# A minibinder along the long helix of a Thermonema regulator

The target was a Thermonema transcriptional regulator with an XRE-family helix-turn-helix domain, possibly represented here by only part of the protein.

Target sequence: MLYLGKNIRFLRKRKGWTQEDLANRIGKKKSIIGNYEKGVTEPNLAILMRLGELFGVYWAHLVDCDLSGEPHASFLSDEIQRQIGEYRRQIERLEQENRRLEEKLRRLE

Starting minibinder, 82 residues: SDEEAEEAALAALEAVAAFKKNDQSLDSARKLLDYLKEKIESTDNPEVARIYLASYIYVNKALIRLLRREERDLRDRDRDRD

This is the structural model for those sequences.
């Protein structure tokens, strides 16, 4: 509640999106976005996590930090680095499976 | 920058869309992985890297599906001959 509505509005405007644009991206009505931004209604954790993914920020920072007051994107950078680490681990596993399948296929040909 | 990230998102979307249009062949998947890997290695912008890594994961999973299909098709062909 502290910064959530302010941050949603700030990040939405930074993307160049209307409230309707954001609503469509998270499967809600425009009025619900307006209520989130005014602090009338709070999104549940699932919606918070989707907003974090959509805006490229860790969802807890939407609540805890005034993102409009930070001139540089230090927590955006931290979340991006976390996602990069996760993606690289996934890629290692996927490339192992790809190599295994390529080898198996070569033997069948 | 936001501009670099938006440019990367468009480039990645266009490349993946072209892959989808070409029936997701083994050759097109391999070429797209090479392209995405080069983009990942050539950037020092973490937002750009994240975008291309996400695309790389998608195409890698598609390649796994294609390889499994090819393996099944070869096995079925051998069974039909026996």
């Amino acid at each position: 509640m502290l910064y959530l509505g302010k941050n949603i509005r700030f990040l939405r405007k930074r993307k160049g999106w209307t409230q309707e644009d954001l609503a469509n991206r998270i499967g809600k009505k425009k009025s619900i976005i307006g209520n989130y931004e005014k602090g009338v209604t709070e999104p549940n954790l699932a919606i918070l996590m989707r907003l974090g993914e959509l805006f490229g920020v860790y969802w807890a920072h939407l609540v805890d930090c005034d993102l409009s007051g930070e001139p540089h994107a230090s927590f955006l950078s931290d979340e991006i680095q976390r996602q990069i680490g996760e993606y690289r681990r996934q890629i290692e596993r996927l490339e192992q499976e790809n190599r295994r399948l390529e080898e198996k296929l070569r033997r069948l040909e | 920058s936001d501009e670099e990230a938006e440019e990367a998102a468009l480039a990645a979307l266009e490349a993946v869309a072209a892959f989808k249009k070409n029936d997701q062949s083994l050759d097109s998947a391999r070429k797209l992985l090479d392209y995405l890997k080069e983009k990942i290695e050539s950037t020092d912008n973490p937002e750009v890297a994240r975008i291309y890594l996400a695309s790389y994961i998608y195409v890698n999973k598609a390649l796994i599906r294609l390889l499994r299909r090819e393996e099944r098709d070869l096995r079925d062909r051998d069974r039909d001959r026996d």

The binder's third helix lay along a target helix, from Ile80 to Leu108. There the target offered a largely hydrophobic stripe of Ile84, Tyr87, Ile91, Leu94, Leu101 and Leu105, interrupted by Asn98 and bordered by charged residues. All structures and binding outcomes here were computed rather than measured. Each candidate was made from the running best, initially the starting design, and its edits were dropped unless noted.

## The polar center and its flanks

N60S shortened binder Asn60, which touched target Leu94 and hydrogen-bonded to Asn98. The variant's predicted affinity was far lower than that of the running best. No reliable bound arrangement emerged, perhaps because serine was too short to reach Asn98.

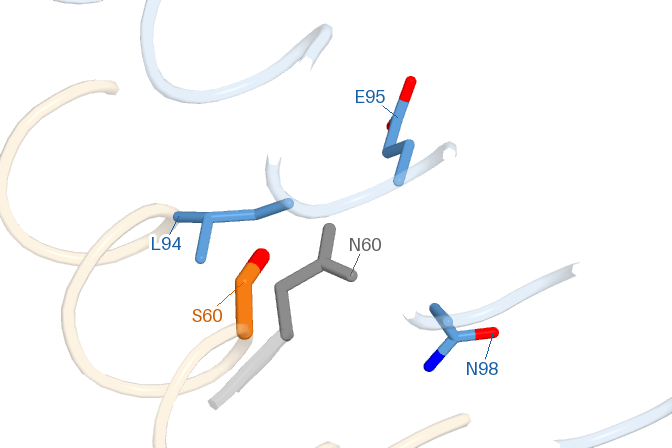
N60S, with the old side chain gray, the new one orange, and target Leu94, Glu95 and Asn98 blue. In every panel, a dashed line is a polar contact in that particular model; a bond that most other predictions lack is treated as absent in the text.

E70T and E71D changed binder Glu70, which rested on target Leu105, and Glu71, which formed a salt bridge with target Lys104. Against the running best, the pair was predicted to bind far more weakly. The binder could not be placed with confidence. Both shorter side chains may have fallen short of their partners, but their effects were not separated.

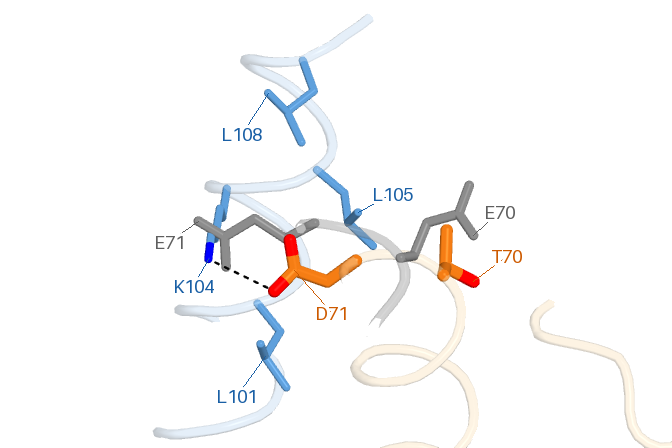
E70T and E71D beside target Leu101, Lys104, Leu105 and Leu108.

R30Q and I57V altered binder Arg30, which reached from the second helix to pair with target Glu102, and Ile57, which sat against target Tyr87, Gln90, Ile91 and Leu94. Modelled binding showed a large loss relative to the running best. The complex was left uncertain, and either the missing charge or the smaller hydrophobic group could have contributed.

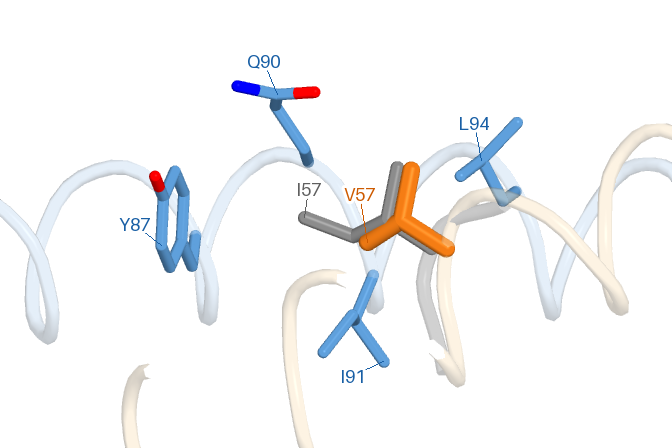
I57V, overlaid on the earlier pose, with target Tyr87, Gln90, Ile91 and Leu94.

I57V alone removed one carbon from that same binder side chain, beside target Tyr87 and Ile91. The binder was now expected to bind more readily, and this candidate became the running best. Val57 kept its other partners but lost target Leu94, while binder Leu53 lost target Ile91, so the contacts did not explain the gain. The comparison did implicate R30Q in the preceding loss, plausibly because neutral glutamine could not sustain the salt bridge.

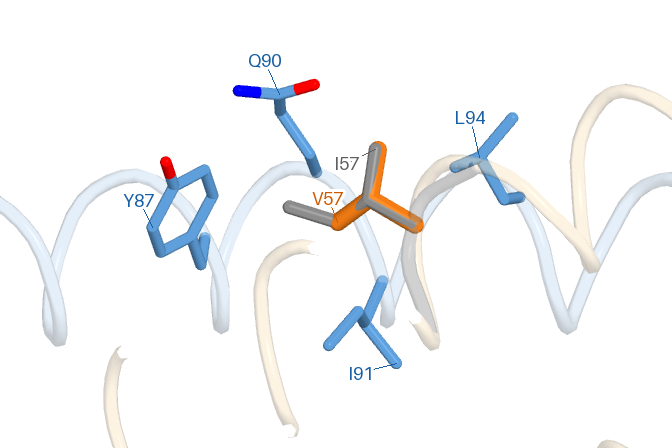
I57V with target Tyr87, Gln90, Ile91 and Leu94.

## Around the target's leucine stripe

L74R put a charge in place of binder Leu74, which contacted target Leu108. Computed affinity seemed about the same as that of the running best. The binder shifted, and Arg74 lay against target Leu105 and hydrogen-bonded to its backbone, possibly offsetting the lost contact.

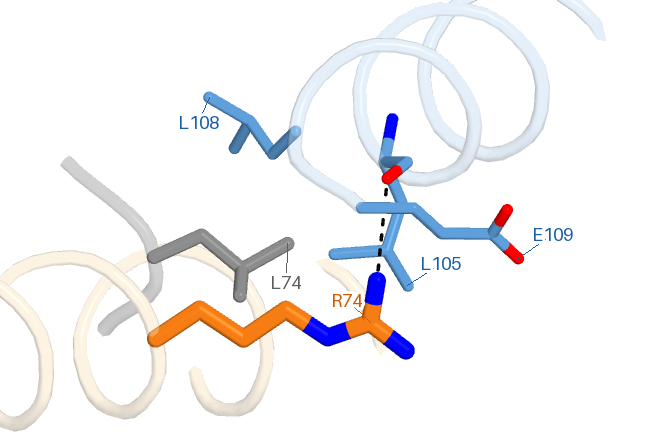
L74R near target Leu105, Leu108 and Glu109.

I64T changed binder Ile64, which nestled among target Leu94, Glu97, Asn98 and Leu101 and shared a backbone hydrogen bond with Asn98. Compared with the running best, predicted binding was far weaker. No dependable pose remained. Threonine, smaller and more polar, probably covered the two leucines poorly and brought a hydroxyl into a spot that favored hydrocarbon.

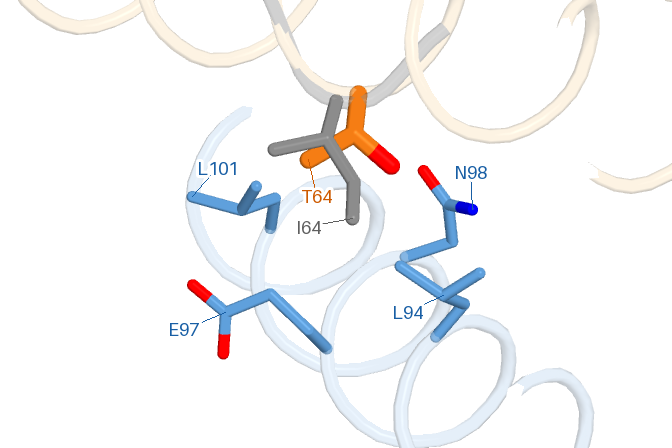
I64T, overlaid on the earlier pose, with target Leu94, Glu97, Asn98 and Leu101.

S55F enlarged binder Ser55, a third-helix residue without a consistent target partner. The computed result was rough parity with the running best. Phe55 found no lasting partner either, so its ring presumably buried little target surface.

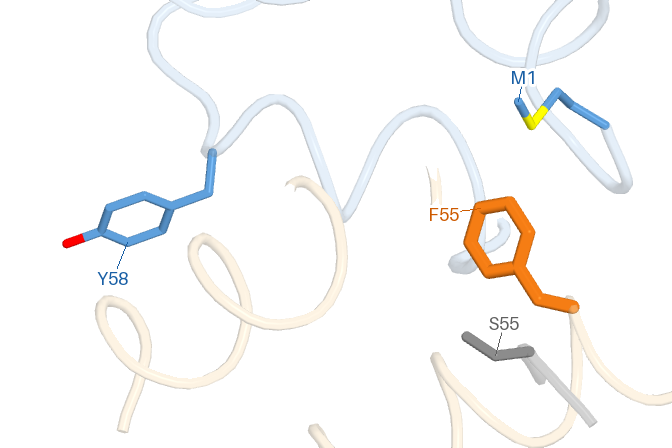
S55F with target Met1 and Tyr58.

L67V trimmed binder Leu67, which touched target Asn98, Leu101, Glu102 and Leu105. With this edit, the binder was predicted to bind less readily. Val67 lost Asn98, and binder Ile64 lost target Leu94. Binder Leu13, Tyr58 and Glu71 picked up target Glu53, Trp59 and Leu108, respectively, but these outlying contacts apparently could not make up for a looser center.

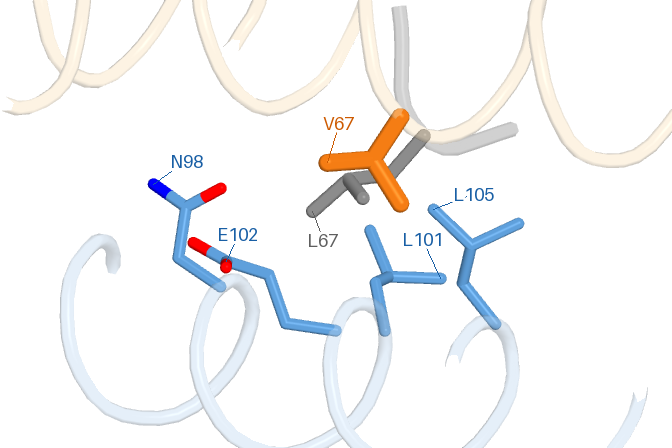
L67V among target Asn98, Leu101, Glu102 and Leu105.

## The rim and outer surface

R75T removed the positive charge of binder Arg75, which sat near the similarly charged target Lys104. Predicted affinity appeared essentially equal to that of the running best. Thr75 only grazed target Leu108. The repulsion may have cost little, since water screens exposed charges well.

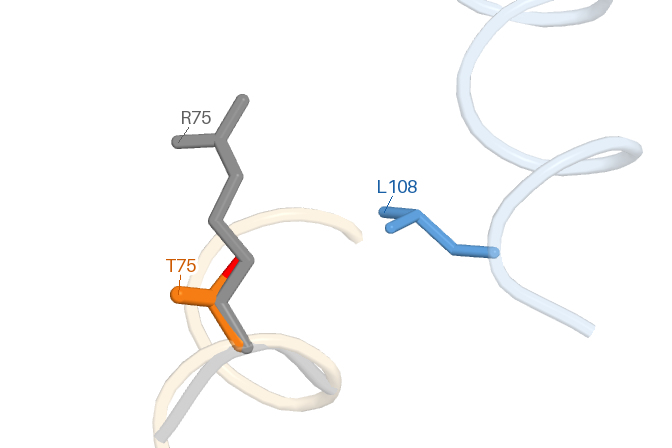
R75T beside target Leu108.

V16K added a charge at binder Val16, in the first helix and without regular target contact. Set against the running best, modelled binding was roughly equivalent. Lys16 likewise engaged nothing steadily, and probably lay too far from the target to matter.

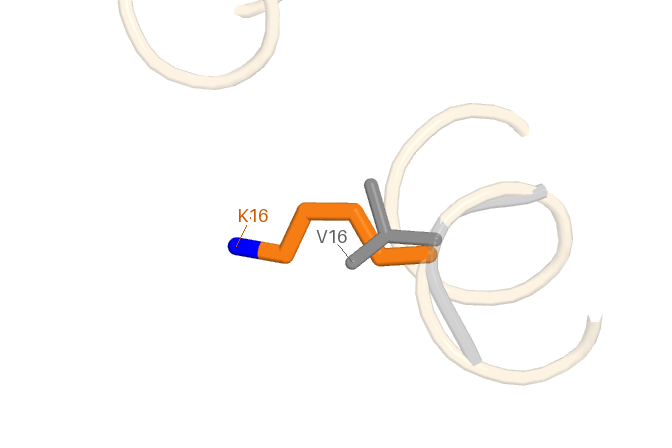
V16K, with no target residue near enough to draw.

K61T replaced binder Lys61, which leaned on target Leu94. The prediction for binding was a loss relative to the running best. Thr61 scarcely reached Leu94, suggesting that lysine's long hydrocarbon stem had supplied useful packing despite its charged tip.

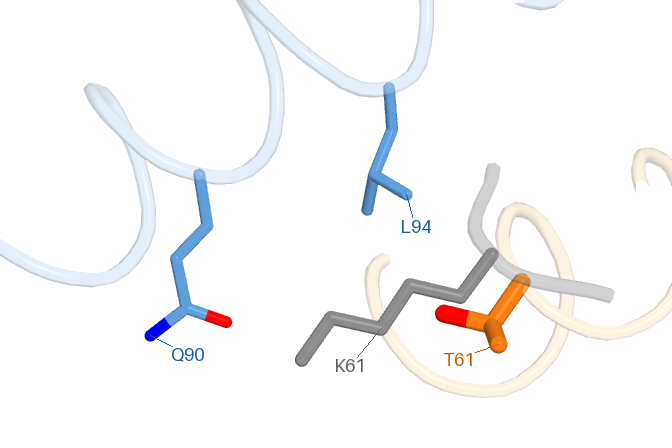
K61T near target Gln90 and Leu94.

## The patch from target Ile80 to Ile91

L53V shortened binder Leu53, which fitted against target Ile84, Tyr87 and Arg88. The edited binder was expected to bind far less readily. Its position on the target became uncertain. Valine, though still hydrophobic, has less reach and suits helices less well, and either property could have mattered.

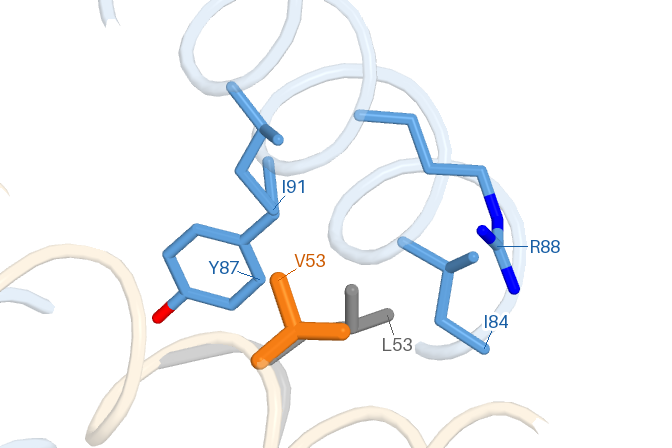
L53V, overlaid on the earlier pose, with target Ile84, Tyr87, Arg88 and Ile91.

L53R and R75M placed a charge at that same binder leucine and removed the one near target Lys104. Computed affinity fell far below that of the running best. No convincing complex formed. Arginine in a hydrophobic patch beside target Arg88 seemed the likelier cause, given that R75T had been tolerated, although neither edit was tested alone.

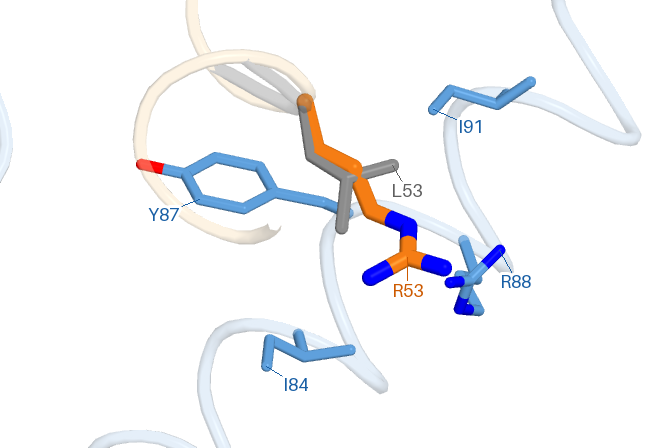
L53R, overlaid on the earlier pose, with target Ile84, Tyr87, Arg88 and Ile91.

E47L made binder Glu47, which touched target Ile80, hydrophobic. This candidate and the running best were about equivalent in predicted binding. Leu47 kept the same contact, so extra hydrophobicity apparently offered little at this edge.

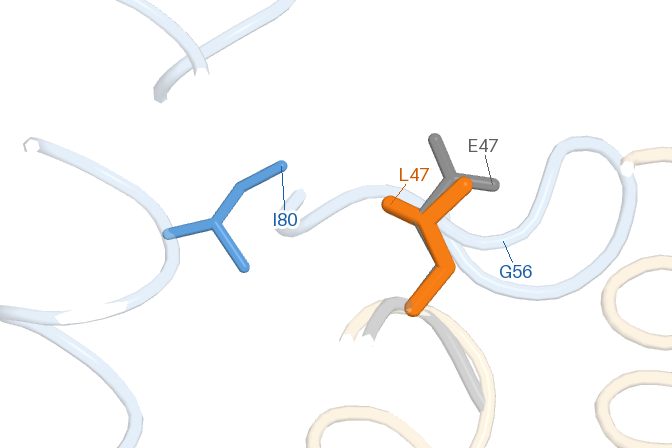
E47L with target Gly56 and Ile80.

## Target Gln83 and Asn98

R50K and N60E changed two hydrogen-bonding binder residues. Arg50 bonded to target Gln83 and also touched Ile80 and Tyr87, while Asn60 met target Leu94 and Asn98. Modelled binding came out level with the running best. Lys50 kept Gln83 and Tyr87 but lost Ile80. Glu60 retained Leu94 and a hydrogen bond to Asn98, lost the backbone bond, and approached the negative target Glu95. The surviving hydrogen bonds may have sufficed, though opposing effects could also have cancelled.

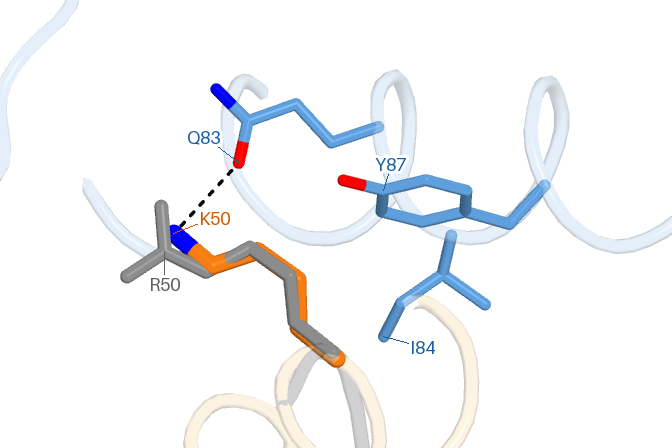
R50K beside target Gln83, Ile84 and Tyr87.

L26F and L63A enlarged binder Leu26, a second-helix residue with no stable target contact, and cut back Leu63, which lay against target Asn98. Carrying both, the binder was predicted to bind much less readily. It found no well-defined placement. Alanine may have uncovered Asn98, or phenylalanine may have disturbed the binder's own fold.

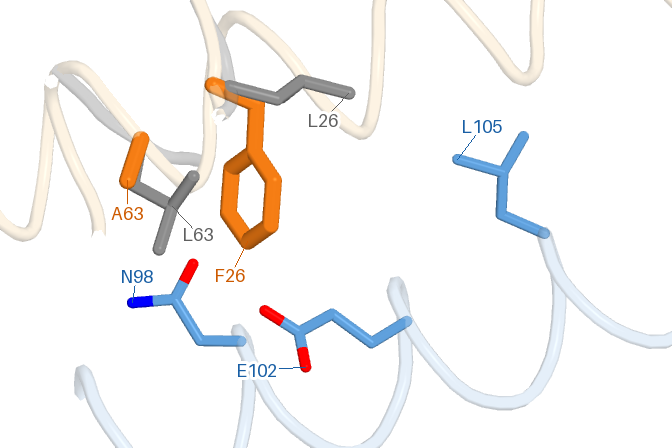
L26F and L63A, overlaid on the earlier pose, with target Asn98, Glu102 and Leu105.

N60Q lengthened binder Asn60, the amide facing target Leu94 and Asn98. Its predicted affinity roughly matched that of the running best. Gln60 lost the backbone bond but kept the Leu94 contact and a hydrogen bond to Asn98. Together with the serine and glutamate variants, this suggested that reaching Asn98 mattered more than the exact polar group.

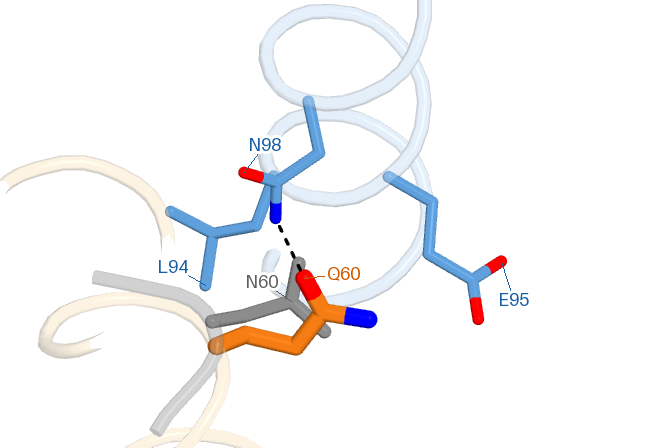
N60Q near target Leu94, Glu95 and Asn98.

## The two ends of the interface

E47D and L74F altered binder Glu47, on target Ile80, and binder Leu74, on target Leu108. Relative to the running best, computed binding was far weaker. There was no trustworthy pose to explain why. Each position had tolerated another edit, so aspartate's weak helix preference or phenylalanine's rigid bulk might have been responsible.

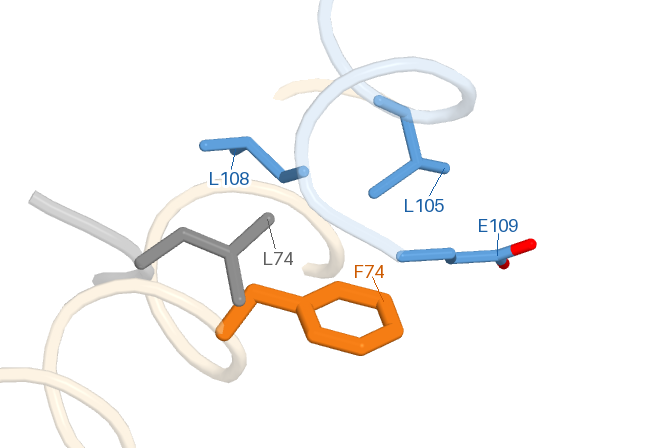
L74F near target Leu105, Leu108 and Glu109.

A49E and E71I changed binder Ala49, which just brushed target Ile84, and binder Glu71, the salt-bridge partner of target Lys104. The predicted result was a gain in binding, and this candidate became the running best. Glu49 rested on Ile84 and formed a salt bridge with target Arg88. Ile71 gave up its charge pair for packing against target Leu101, Lys104, Leu105 and Leu108, and binder Leu53 regained target Ile91. Both new side chains plausibly suited their surroundings, but neither could be credited alone.

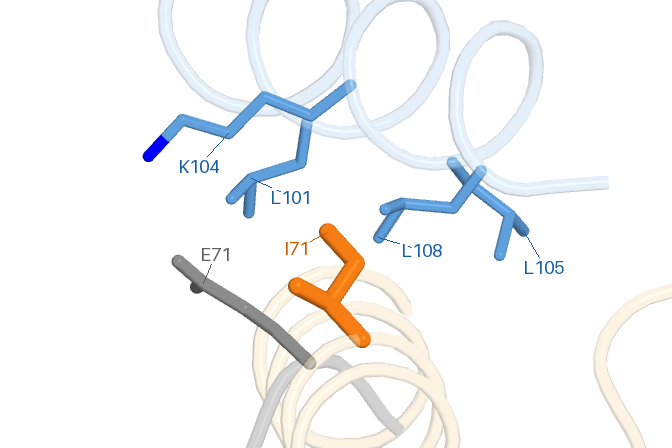
E71I among target Leu101, Lys104, Leu105 and Leu108.

## The whole interface

The overall best design carried A49E, I57V and E71I. It had a confidently modelled interface and was predicted to bind far better than the start.

Final sequence: SDEEAEEAALAALEAVAAFKKNDQSLDSARKLLDYLKEKIESTDNPEVERIYLASYVYVNKALIRLLRREIRDLRDRDRDRD

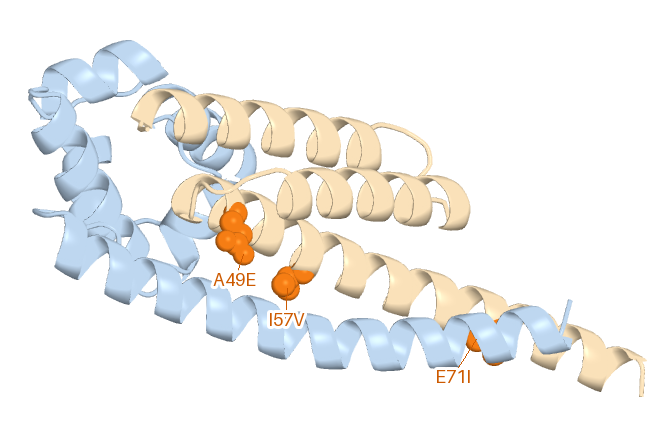
The final complex, with the target pale blue, the binder pale orange, and side chains that differ from the start as orange spheres.

The predictions favored a binder helix that covered the target's hydrophobic stripe with Leu53, Ile64 and Leu67, supported by the long stem of Lys61. Position 57 did better with the smaller valine, while position 60 appeared to need a polar side chain long enough to hydrogen-bond to target Asn98. Along the borders, the best design paired binder Arg30, Glu49 and Arg68 with target Glu102, Arg88 and Glu97, respectively. Arg68 was never varied, and Glu49 was favored only in combination with hydrophobic Ile71.

The predictions argued against shortening binder residues 53, 60, 61, 64 or 67, and against neutralizing Arg30. Paired edits also cast doubt on a charge at 53, alanine at 63, and short polar residues at 70 and 71. Single edits at the fringes or away from the target made little predicted difference, although changing both ends together with E47D and L74F was costly.